# Editing an antibody Fv against mouse lysyl hydroxylase 2

The starting design is an antibody Fv that sits across the strands and neighbouring loops of the Fe2OG dioxygenase domain of mouse procollagen-lysine,2-oxoglutarate 5-dioxygenase 2. All structures and binding effects here are computed estimates, not measurements.

The target sequence: KGFALLNFVVKYSPERQRSLRPHHDASTFTINIALNNVGEDFQGGGCKFLRYNCSIESPRKGWSFMHPGRLTHLHEGLPVKNGTRYIAVSFIDP

The starting design: VH: EVQLVQSGAEVKKPGSSVKVSCKASGGSFSDLFISWVRQAPGQGLEWMGVIIVYLDGTNYAQKFQGRVTITADESTSTAYMELSSLRSEDTAVYYCARLDPKSQALDYWGQGTLVTVSS VL: NFMLTQPHSVSESPGKTVTISCTRSSGSIGDTSLQWYQQRPGSAPTTVIYEDDKRPSGVPDRFSGSIDSSSNSASLTISGLKTEDEADYYCQSYDNSIYEFVFGGGTKLTVL

H: and L: mark the binder's heavy and light chains, and unprefixed residues belong to the target. Numbering is sequential along each chain.

CDR-H1 and CDR-H2 cover a hydrophobic patch formed by F8, V10, V89 and F91, while CDR-L3 lies along the stretch from F3 to N7. Each candidate is made from, and compared with, the working design, meaning the best so far.

## H:V50I and H:T58P

In CDR-H2, H:V50 rests against F8, and H:T58 shares a backbone hydrogen bond with V9. What do isoleucine and proline here do to affinity?

They lower predicted affinity sharply, leaving no reliable pose. Proline lacks an amide hydrogen and may disrupt the backbone pairing, though the larger isoleucine could also crowd F8.

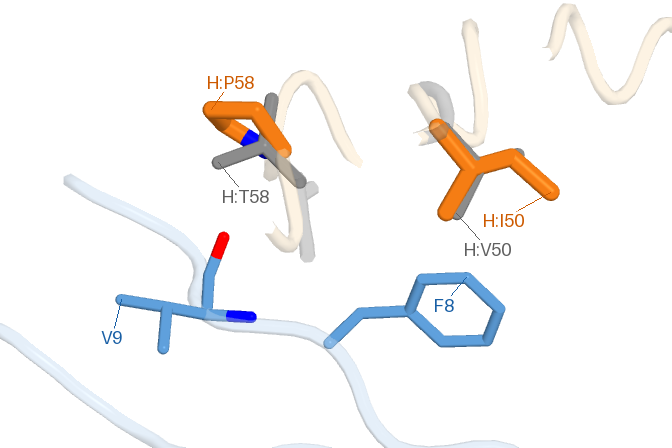
H:V50I and H:T58P are overlaid on the earlier pose near F8 and V9, with old side chains gray, new ones orange and target residues blue. Here and below, any dashes link polar atoms that lie close in one sampled model; the description keeps to bonds found in a majority of the models.

## H:K102Y

H:K102 in CDR-H3 leans on P94. Is tyrosine a gain, a loss or neutral?

It is a large predicted loss, and the binder's placement becomes uncertain. A rigid ring may not fit where lysine can bend.

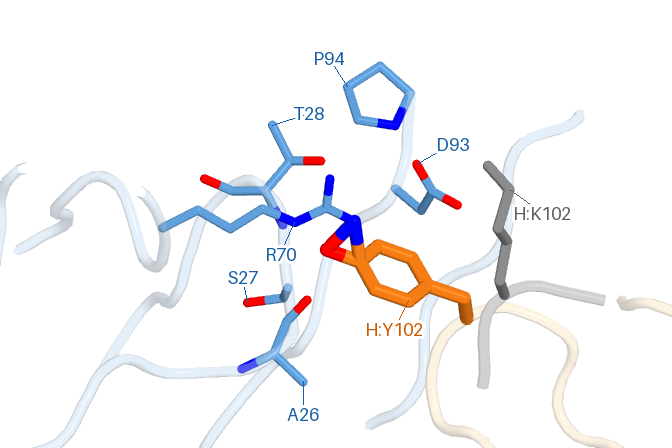
H:K102Y is shown near R70, D93 and P94.

## H:L55Y and H:T58V

H:L55 in CDR-H2 nestles among V10, V89 and F91, while H:T58 pairs with V9. Do tyrosine and valine improve recognition?

No, predicted recognition is far worse, with no dependable pose. Tyrosine may be too large and polar for the patch, but valine's share is unknown.

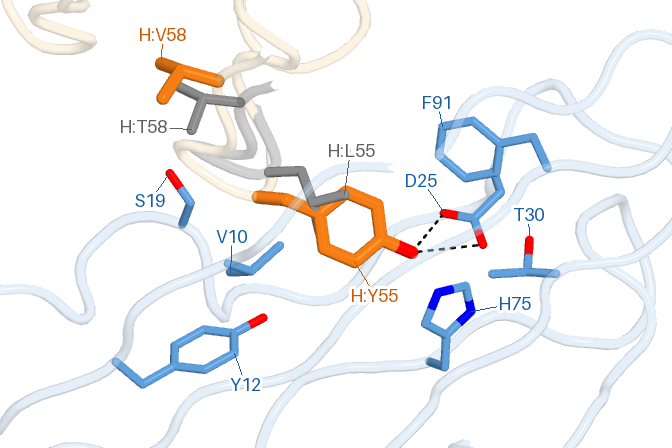
H:L55Y and H:T58V appear with V10, Y12 and F91.

## H:L55F

Phenylalanine offers V10, V89 and F91 a nonpolar ring in place of leucine. Is there any binding benefit?

None: it is a serious predicted liability, and no clear pose emerges. Hydrophobicity alone seems insufficient, so shape probably matters.

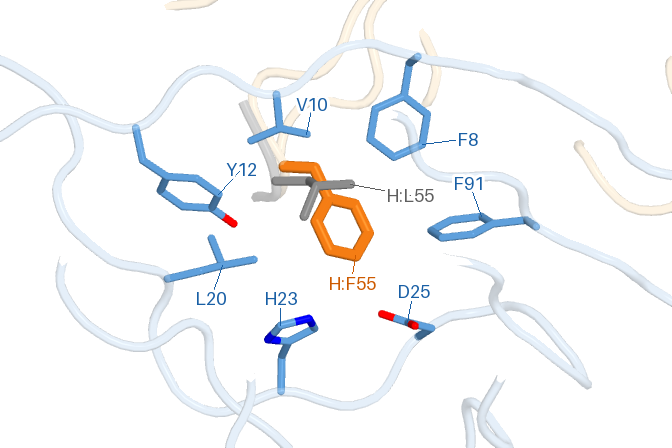
H:L55F is drawn among F8, V10, L20 and F91.

## H:L55V and L:N96M

Valine shortens the same leucine, and methionine replaces CDR-L3's L:N96, which hydrogen-bonds to the backbone of F3 and L5. How does the interaction change?

The modelled interaction is greatly diminished, with no settled placement. Valine may not reach the patch, and methionine lacks asparagine's hydrogen-bonding amide. Either could be responsible.

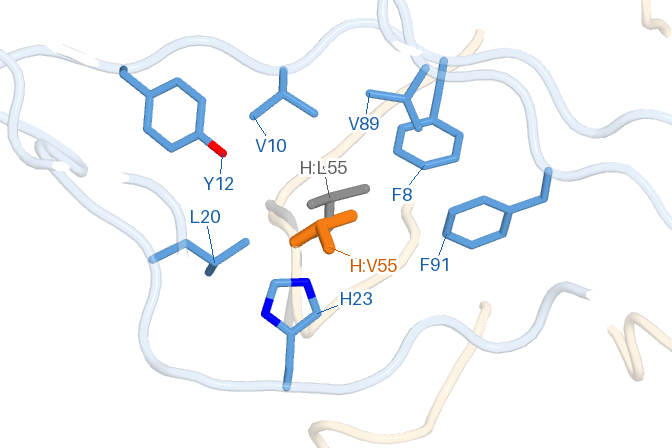
H:L55V is shown with V10, V89 and F91.

## H:Y54V and L:Y99V

H:Y54 in CDR-H2 contacts H23 and hydrogen-bonds to D25, while L:Y99 in CDR-L3 lies against N7. Is valine at both an upgrade?

No, it is a steep predicted downgrade without a trustworthy pose. The shorter side chains may leave gaps at either site.

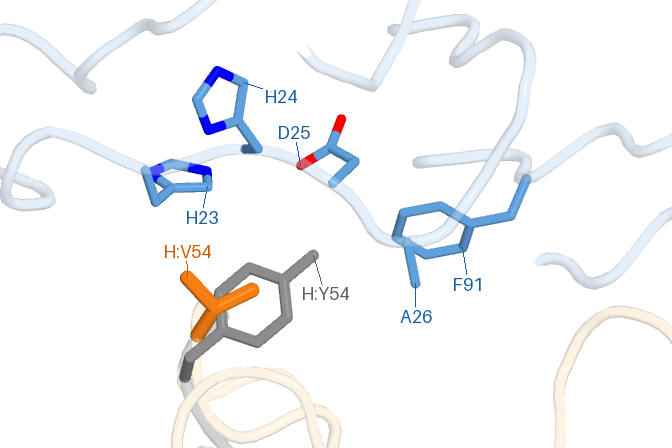
H:Y54V appears beside H23 and D25.

## H:K102F

Phenylalanine replaces the lysine resting on P94. What does that do to affinity?

Expected affinity falls steeply, and the pose is again uncertain. Since tyrosine fares similarly, the ring is a likelier problem than its hydroxyl.

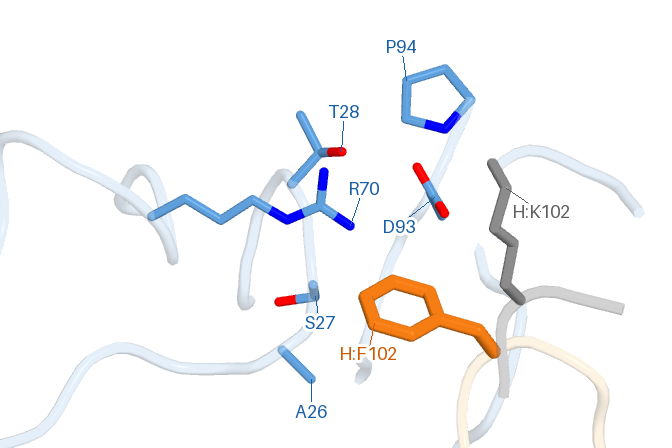
H:K102F is drawn near A26, D93 and P94.

## H:Q104L

H:Q104 in CDR-H3 only grazes A4. Would you call leucine a gain, a loss or neutral?

It is a large predicted gain, and this candidate becomes the working design. Leucine packs against A4, plausibly giving alanine's methyl group a better nonpolar partner. The gain comes even though H:N59 loses its hydrogen bond to the N7 backbone.

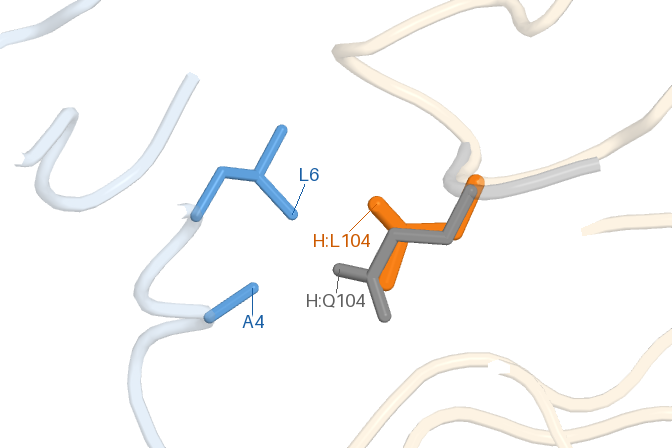
H:Q104L is shown with A4 and L6.

## H:Y54T, H:D56N and L:G30D

H:Y54 engages H23 and D25, nearby H:D56 forms a salt bridge with R16, and the backbone of L:G30 in CDR-L1 hydrogen-bonds to K1. Do these three edits improve recognition?

No, predicted recognition worsens greatly. H:N56 packs against and hydrogen-bonds to Q17, and L:D30 pairs backbones with G2, but H:T54 merely brushes L20 and H23. Losing the links to D25 and R16 may outweigh the new contacts here.

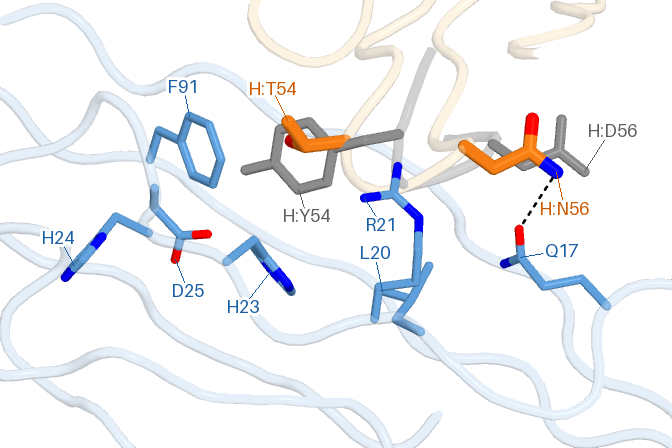
H:Y54T and H:D56N appear with Q17, L20, H23 and D25.

## H:L55D, L:S33T and L:Y99R

H:L55 occupies the hydrophobic patch, its backbone bonded to Q17. L:S33 in CDR-L1 skims K1, and L:Y99 contacts L5 and N7. Is there any benefit from aspartate, threonine and arginine?

None is predicted: they are a heavy liability and yield no reliable pose. Burying aspartate's charge among nonpolar residues is a plausible cause, though it is not tested alone.

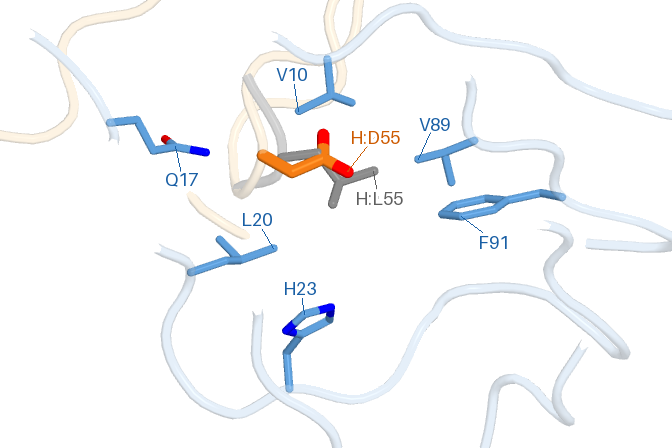
H:L55D is overlaid on the earlier pose beside V10, V89 and F91.

## H:Y54G

Glycine removes the side chain that meets H23 and D25. How does this alter the interaction?

The computed interaction is much diminished, and placement is unresolved. Lost contact and a floppier CDR-H2 could both contribute.

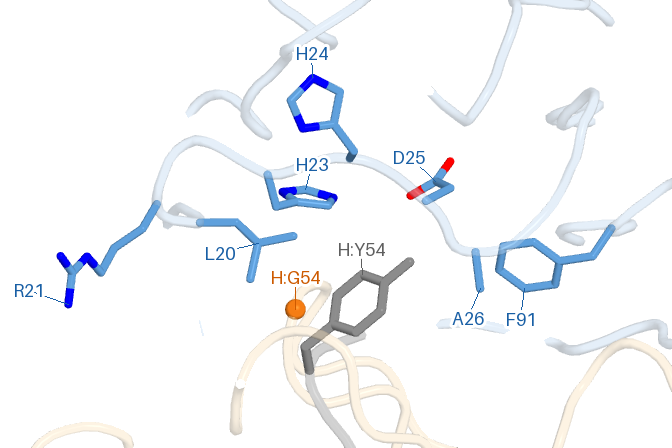
H:Y54G is shown near H23, H24 and D25.

## H:I52L, H:D56N and L:G30D

H:I52 in CDR-H2 presses on F8 and F91, H:D56 pairs with R16, and L:G30 bonds to K1. Is this trio of edits an upgrade?

Yes, it is a predicted upgrade, and all three join the working design. H:L52 keeps both aromatic partners, and H:L55 gains contact with F8. H:N56 only brushes V9, V10 and Q17, as L:D30 does K1 and G2. Leucine's different branching may help the loop settle, but its contribution is not isolated.

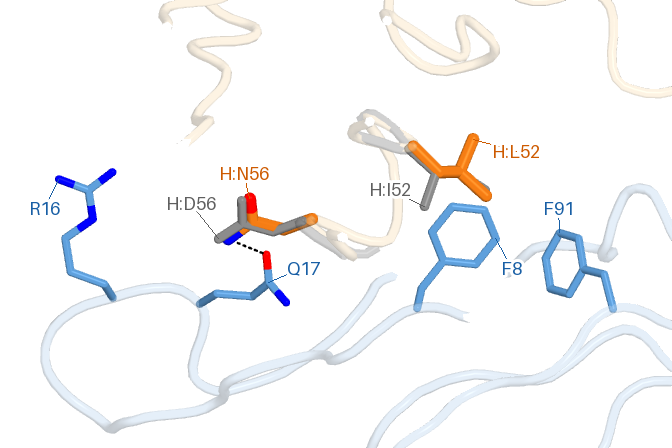
H:I52L and H:D56N are drawn with F8, R16, Q17 and F91.

## H:F33A and H:N59L

H:F33 in CDR-H1 lies against F8 and F91, while H:N59 in CDR-H2 now scarcely reaches N7. What do alanine and leucine do to affinity?

They lower predicted affinity greatly. H:A33 holds no lasting contact, and H:L59 just grazes N7 and F8. New CDR-H3 contacts with P94 and L6 do not compensate, perhaps because the missing ring leaves a hole in the aromatic cluster.

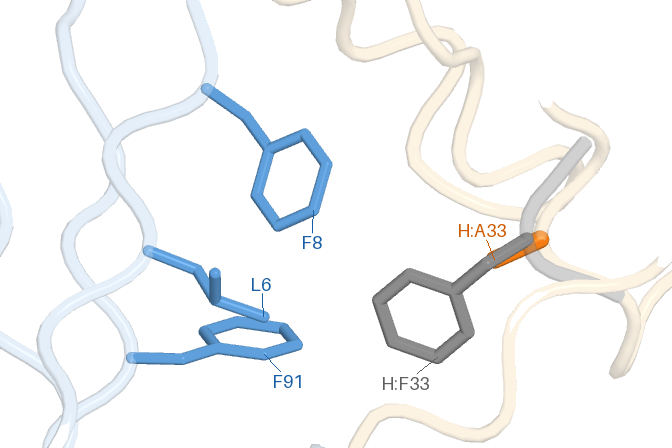
H:F33A appears with L6, F8 and F91.

## H:Y54T and H:L104Q

H:Y54 still engages H23 and D25, and H:L104 rests on A4. Are threonine and a return to glutamine a gain, a loss or neutral?

Together they are a predicted gain, and both are carried forward. H:T54 keeps H23 without the D25 bond, and H:Q104 now packs against A4. H:L55 trades F8 for L20, H23 and F91, so a smaller neighbour may let it seat better.

The earlier threonine candidate differs only in having H:I52 and H:L104, which suggests that these positions depend on one another.

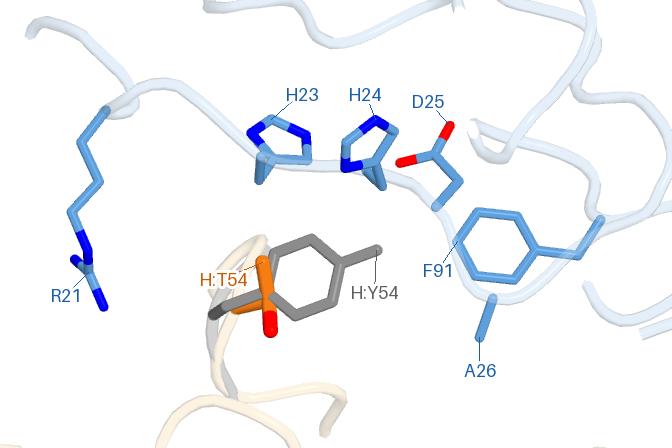
H:Y54T is shown beside H23, D25 and F91.

## H:L52I and L:T32V

H:L52 contacts F8 and F91. L:T32 in CDR-L1 touches A4 and bonds to K1 through its backbone. Do isoleucine and valine improve recognition?

No, modelled recognition is much worse. H:I52 retains both partners, but L:V32 keeps only a glancing contact with K1. The light-chain losses may explain this, although branching at H:52 could matter too.

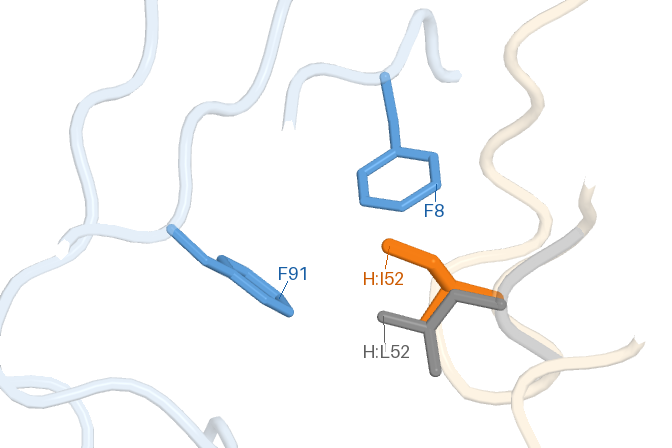
H:L52I is drawn with F8 and F91.

## H:L52W and H:T58M

These edits enlarge the leucine on F8 and F91 and the threonine paired with V9. Is there any binding benefit?

No, they are a predicted liability. H:W52 keeps its partners and adds D25, and H:M58 preserves the backbone bond. However, H:L55 loses F91, suggesting that tryptophan crowds it aside.

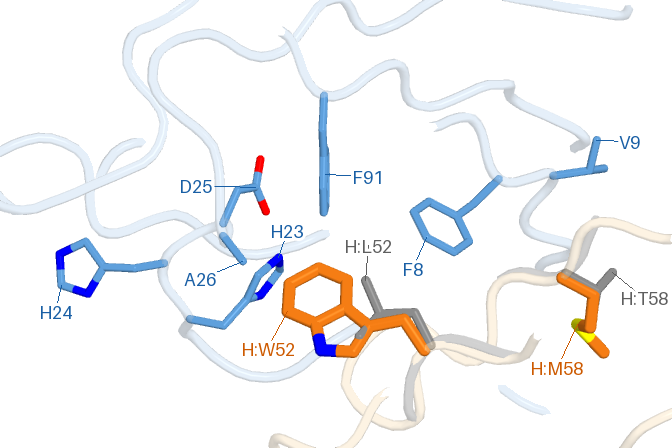
H:L52W and H:T58M appear with F8, V9, D25 and F91.

## L:Y94V

L:Y94 in CDR-L3 covers L5 and L6 and hydrogen-bonds to the L5 backbone. How does valine alter the interaction?

The predicted interaction is strongly diminished. Valine makes no stable contact, L:T32 and L:N96 lose A4, and L:N96 loses its bond to L5. Tyrosine probably holds this target segment in place for its neighbours.

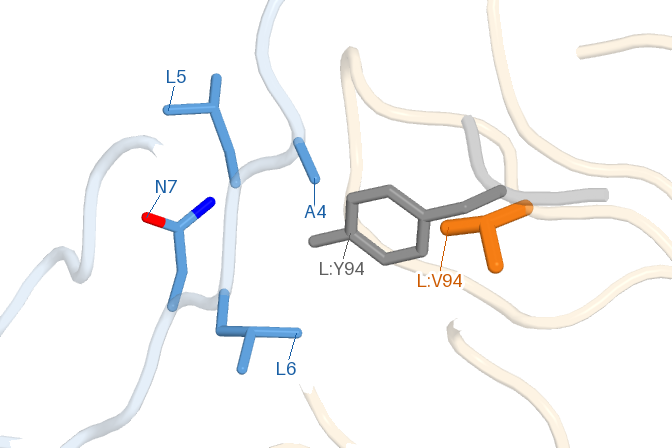
L:Y94V is shown alongside A4, L5, L6 and N7.

## The resulting design and what the target wants

The best design overall comes from the H:Y54T and H:L104Q candidate and is predicted to bind far better than the start. Its net edits are H:I52L, H:Y54T, H:D56N and L:G30D.

Its sequence: VH: EVQLVQSGAEVKKPGSSVKVSCKASGGSFSDLFISWVRQAPGQGLEWMGVILVTLNGTNYAQKFQGRVTITADESTSTAYMELSSLRSEDTAVYYCARLDPKSQALDYWGQGTLVTVSS VL: NFMLTQPHSVSESPGKTVTISCTRSSGSIDDTSLQWYQQRPGSAPTTVIYEDDKRPSGVPDRFSGSIDSSSNSASLTISGLKTEDEADYYCQSYDNSIYEFVFGGGTKLTVL

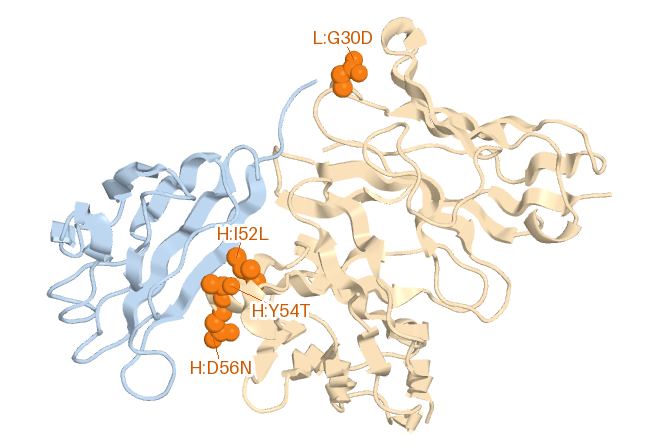
The final complex shows the target in pale blue and the binder in pale orange, with side chains that differ from the start as orange spheres.

The predictions favor a closely fitted nonpolar cover over F8, V10, V89 and F91: phenylalanine at H:33, valine at H:50, and leucines at H:52 and H:55. Around it, they favor hydrogen bonds to the target backbone from the H:T58 main chain, H:N59, L:Y94 and L:N96, with L:T32 holding K1 and A4.

Other preferences depend on context. H:54 suits a side chain that reaches H23, either tyrosine or, with suitable neighbours, threonine. H:104 can meet A4 with leucine or glutamine, and the R16 salt bridge appears dispensable.

Single edits argue against aromatic rings at H:102, phenylalanine at H:55, glycine at H:54 and valine at L:94. Combined edits warn, less directly, against charge or a shorter side chain at H:55, tryptophan at H:52, proline at H:58 and removal of the H:33 ring.